Fitting a nanobody to a PKD domain-containing protein

A surface that mixes charged side chains, exposed backbone and small nonpolar patches poses an awkward chemical problem. Polar groups that give up water need new partners, while nonpolar groups need a close fit. The target here, a PKD domain-containing protein from Micrococcaceae, presents such a surface to a nanobody of 122 residues. All structures and changes in binding come from computer prediction, and none has been measured experimentally.

The target sequence is: MPVVTLADFRRLDIRPSTIESDTGGFGLIRAHTNFYATEEVQTLNTTMLDQDVAIQAIPVQWTWNYGDGSSPRTTSAPGGPQREFNEETPTSHAYQDTGTYPVSVTTAYRGQFSVNGGPWIAIPGTASVPSTPVEADIWRSEAKNVADDCAENPTGWACGDPFVDQ

The starting nanobody is: QVQLQESGGGLVQAGGSLRLSCAASGNISSINSMGWYRQAPGKEREFVASIDRDGVTDYADSVKGRFTISRDNAKNTVYLQMNSLKPEDTAVYYCAVSSGDQWGRLSYIKYWGQGTQVTVSS

Residues are numbered sequentially along each chain, without an antibody numbering scheme. In the starting model, binder D52 and D58 in CDR2 form salt bridges with target R10 and R11, respectively, both in a helix. In CDR3, binder D101 pairs with target R10 and hydrogen bonds to the backbone of strand residue S128, while binder R105 pairs with target D13 in a loop. Each trial makes one swap in the incumbent, the best design so far, and is judged against it.

The first trial is Y59K in CDR2, and its predicted effect is positive. The tyrosine only grazes target R11, whereas the lysine hydrogen bonds to it through the backbone. The pose also shifts: binder S29 meets target P72, binder S99 hydrogen bonds to target T106, and binder Q102 and Y108 lose their bonds to the target L12 backbone. Binder K64 ends up near the like charge of target R11. The benefit may come from this overall reseating more than from the lysine's charge. This variant becomes the incumbent.

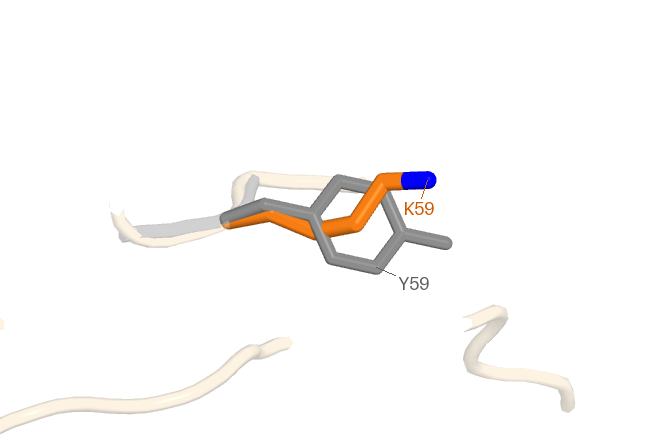
Y59K, with the old binder laid onto the new pose, shows the old side chain in gray and the new in orange; target residues, blue in the close-ups, are too distant to be drawn here. Dashes in these pictures mark polar contacts in a single prediction; the discussion ignores those that don't recur across predictions.

Next comes R105H in CDR3, with a strongly negative predicted effect. The arginine lies against target D13 and forms a salt bridge with it. Histidine, shorter and mostly uncharged at neutral pH, keeps no lasting contact. The pose moves and the new contacts with target P72 and T106 disappear, suggesting that the charge pair helps anchor the binder. R105 stays.

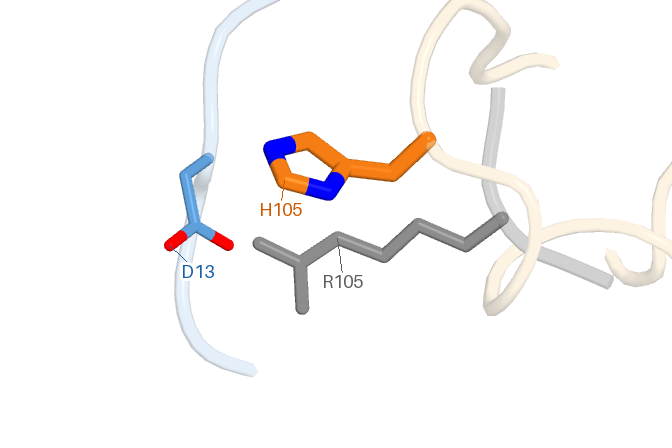
R105H is shown with target D13.

For D101N in CDR3, the predicted effect is negative. Asparagine preserves the fit against target R10, A127 and S128 and the hydrogen bonds to S128, and even adds one to the T126 backbone. It cannot preserve the salt bridge to R10. Since the two side chains are nearly the same shape, the missing charge is the likely cost, and the aspartate is retained.

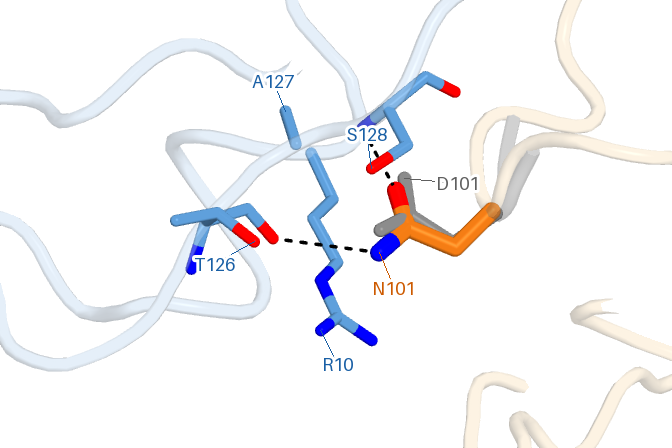
D101N is shown with target R10, T126, A127 and S128.

The neighboring swap, G100A, has a large negative predicted effect. The glycine lies at the edge of contact with target T106, S128 and P130. With alanine, the model cannot place the binder reliably, so there are no new contacts to interpret. A methyl group may crowd the strands, or the loop may need backbone angles that only glycine adopts easily. The incumbent stands.

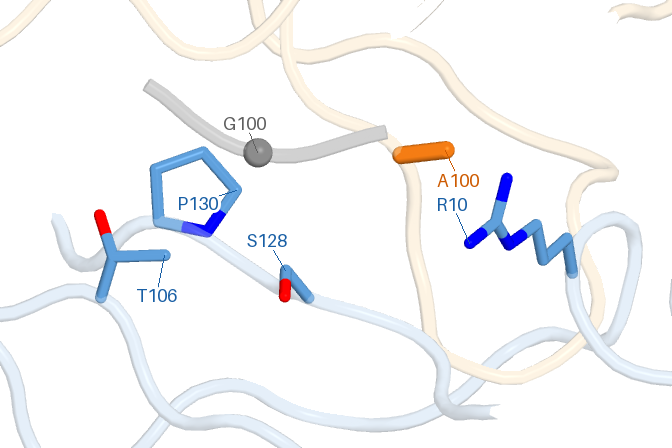
G100A, laid onto the earlier design's pose, is shown with target R10, T106, S128 and P130.

With G104Y, also in CDR3, the predicted effect is positive. The glycine has no persistent target contact, but the tyrosine rests against target R11 and hydrogen bonds to it. Binder Y108 also gains a bond to the target I14 backbone. Arginine offers a long hydrocarbon stem and a flat charged tip, and covering some of that surface plausibly helps. Y104 is carried forward.

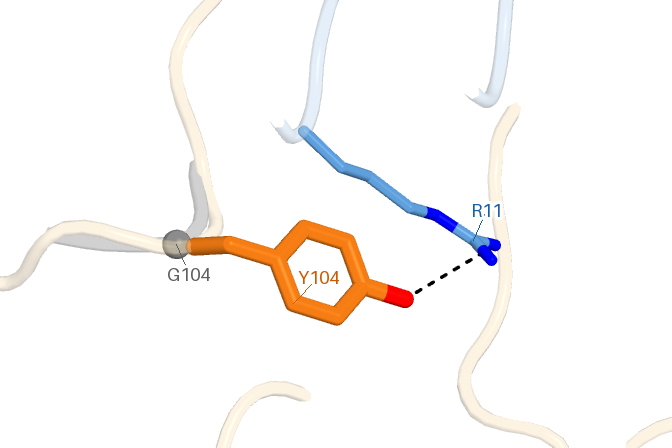
G104Y is shown with target R11.

Y108D in CDR3 gives a sharply negative predicted effect. Besides its bond to target I14, the tyrosine covers target V129 and P130. Aspartate holds none of these contacts, and as the pose shifts, binder S99, Q102 and Y104 lose hydrogen bonds to target T106, R10 and R11, respectively. A small, charged group appears poorly suited to this nonpolar patch, and the swap is dropped.

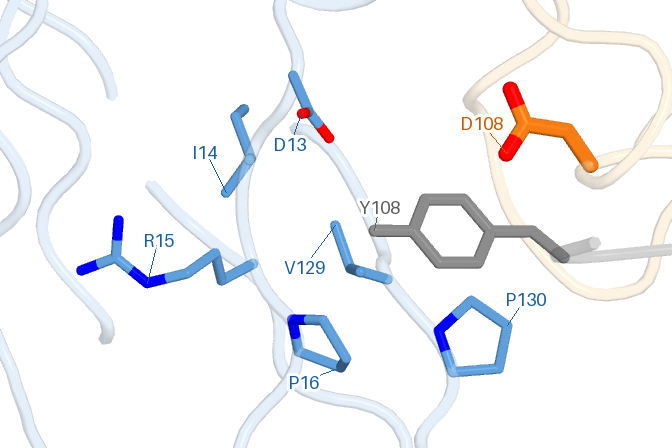
Y108D is shown with target D13, I14, R15, P16, V129 and P130.

In CDR1, the predicted effect of S29L is neutral. Serine and leucine both sit against target P72, so the larger side chain finds no additional partner. The bond from binder Y108 to target I14 disappears without evident net cost. The incumbent keeps its serine.

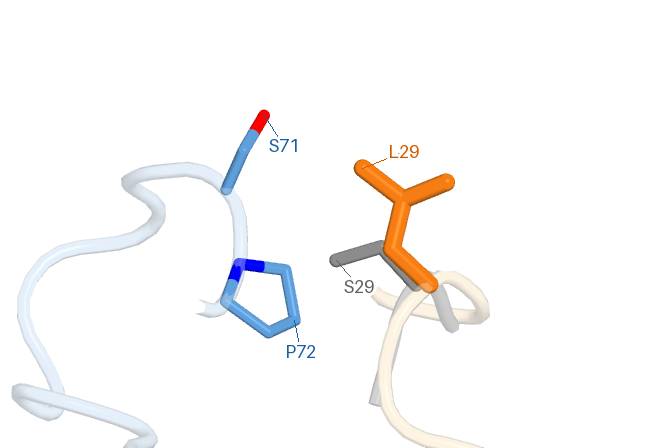
S29L is shown with target S71 and P72.

The trial of K110Q, late in CDR3, yields a positive predicted effect. Lysine merely brushes target P133, while glutamine settles against target P130. A neutral side chain may be easier to accommodate beside a proline ring, which offers nothing to balance a charge. The incumbent now carries K59, Y104 and Q110.

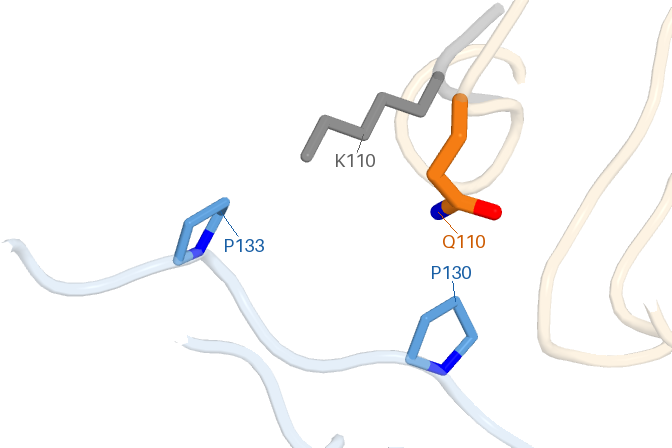
K110Q is shown with target P130 and P133.

Q102R in CDR3 follows, and the predicted effect is strongly negative. Glutamine hydrogen bonds to the target R10 backbone and touches V129. Arginine touches both residues but bonds instead to the backbone of target L12 and I14. Elsewhere, binder Y108 loses a contact it has in the incumbent with target P16, and Q110 leaves P130. The contacts do not clearly explain so large a penalty, though extra bulk and positive charge beside target R10 may contribute. Q102 remains.

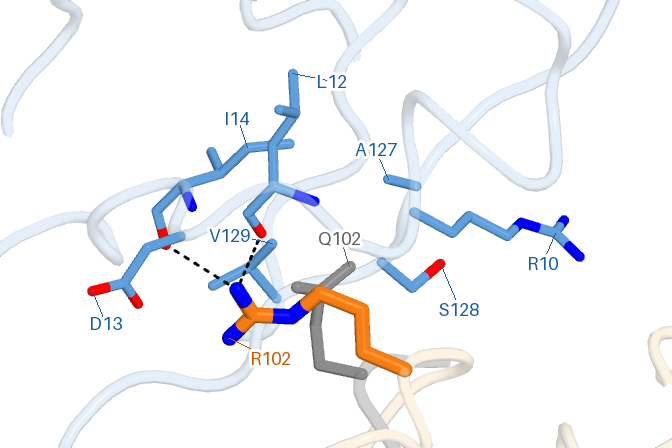
Q102R is shown with target R10, L12, D13, I14, A127, S128 and V129.

For S98L in CDR3, the model predicts a large negative effect. Serine scarcely reaches target P130, and leucine makes no stable contact at all. Again binder Y108 parts from target P16, and Q110 from P130. The bulkier residue may disturb the shape of the loop, although the contacts alone cannot establish this. The swap is discarded.

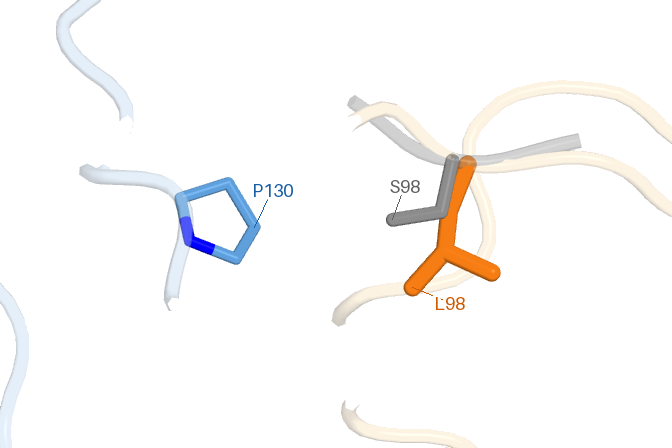
S98L is shown with target P130.

Y104M proves neutral in its predicted effect. Methionine still lies against target R11 but lacks the tyrosine's hydrogen bond, and binder K64 is no longer close to that arginine. Taken with the glycine result, this suggests that covering R11 matters more than bonding to it. The Y108–P16 and Q110–P130 contacts vanish here too, so their loss alone is unlikely to explain the previous two outcomes. The incumbent keeps Y104.

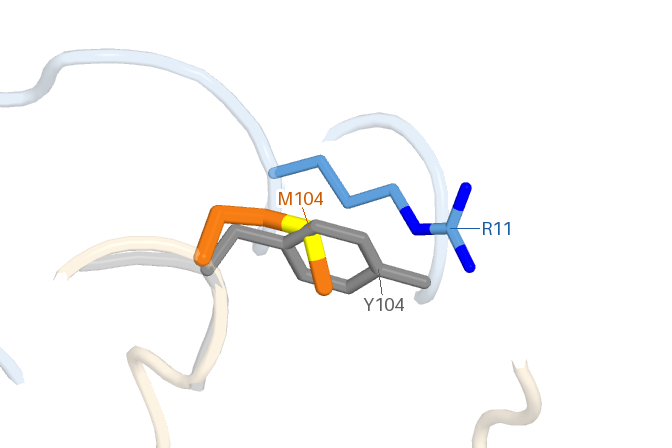
Y104M is shown with target R11.

The predicted effect of Y108F is likewise neutral. Phenylalanine continues to cover target V129 and P130, though it no longer reaches P16. Binder R105 gains a bond to the target I14 backbone, and Q110 loses its contact with P130. Set beside the aspartate variant, this points to the ring as the useful feature and the hydroxyl as optional. The incumbent is unchanged.

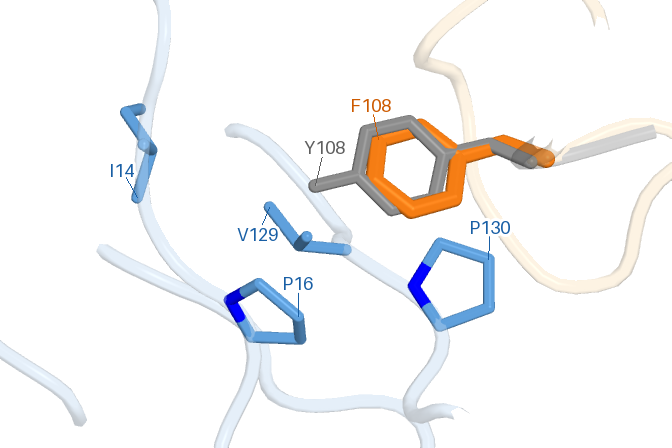
Y108F is shown with target I14, P16, V129 and P130.

With D101S, the predicted effect is negative. Serine keeps the backbone hydrogen bonds with target S128 and still touches R10, but gives up the salt bridge and the close fit against A127 and S128. Binder Y104 also trades its bond to target R11 for one to the L12 backbone. Both neutral replacements thus fall short of aspartate, strengthening the inference that charge matters here. D101 stays.

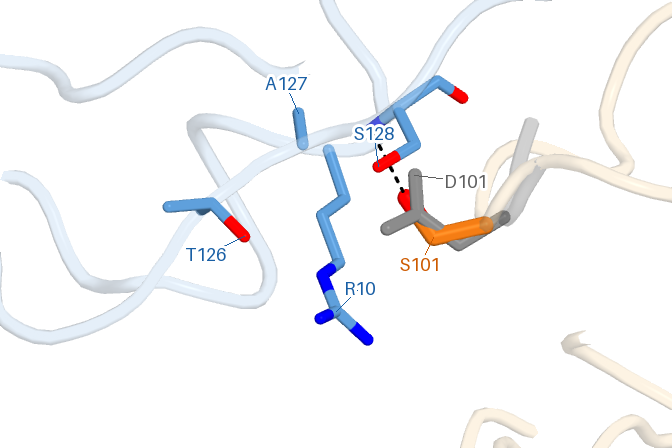
D101S is shown with target R10, T126, A127 and S128.

N27S in CDR1 has a negligible predicted effect. Asparagine only skims target G69, and serine makes no consistent contact. This peripheral position seems to contribute little, and the swap is not adopted.

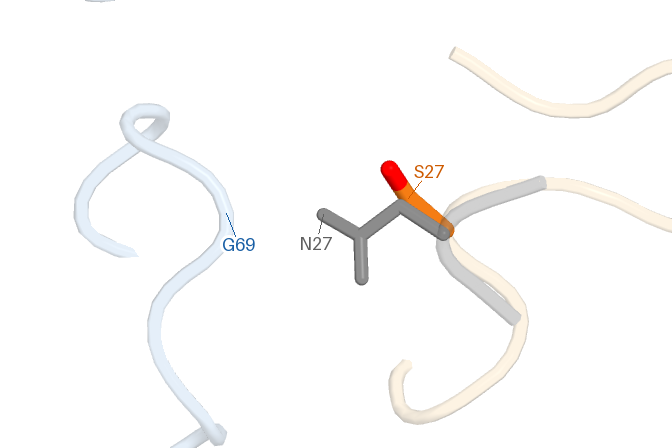
N27S is shown with target G69.

For S99P in CDR3, the predicted effect is neutral. The serine's hydrogen bond to target T106 gives way to contact between the proline and target P130, from which binder Q110 withdraws. These changes may roughly cancel, and the incumbent keeps S99.

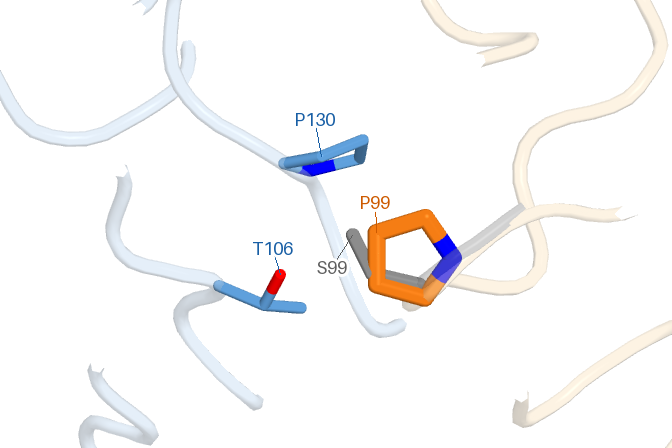
S99P is shown with target T106 and P130.

The best design overall combines Y59K, G104Y and K110Q. It is predicted to bind far better than the starting nanobody, and its interface is modelled with confidence.

Its sequence is: QVQLQESGGGLVQAGGSLRLSCAASGNISSINSMGWYRQAPGKEREFVASIDRDGVTDKADSVKGRFTISRDNAKNTVYLQMNSLKPEDTAVYYCAVSSGDQWYRLSYIQYWGQGTQVTVSS

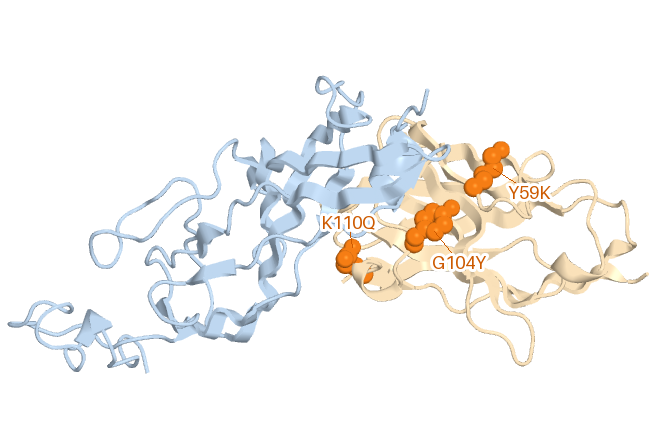
The final complex shows the target in pale blue and the binder in pale orange, with side chains that differ from the start as orange spheres.

For this target, the predictions favor complementary charges in CDR3: aspartate at binder position 101 for target R10, alongside backbone bonding to S128, and arginine at 105 for target D13. Binder D52 and D58 also pair with the target's arginines, although neither is tested by a swap. Around these charges, the predictions favor an aromatic ring at binder 108 over target V129 and P130, and a sizeable side chain, tyrosine or methionine, at 104 against target R11. They prefer lysine to tyrosine at binder 59 and glutamine to lysine at 110, while positions 27, 29 and 99 tolerate the alternatives tried. They argue against removing the charge at 101 or 105, enlarging S98 or G100, placing arginine at 102, or putting an acid in place of the ring at 108.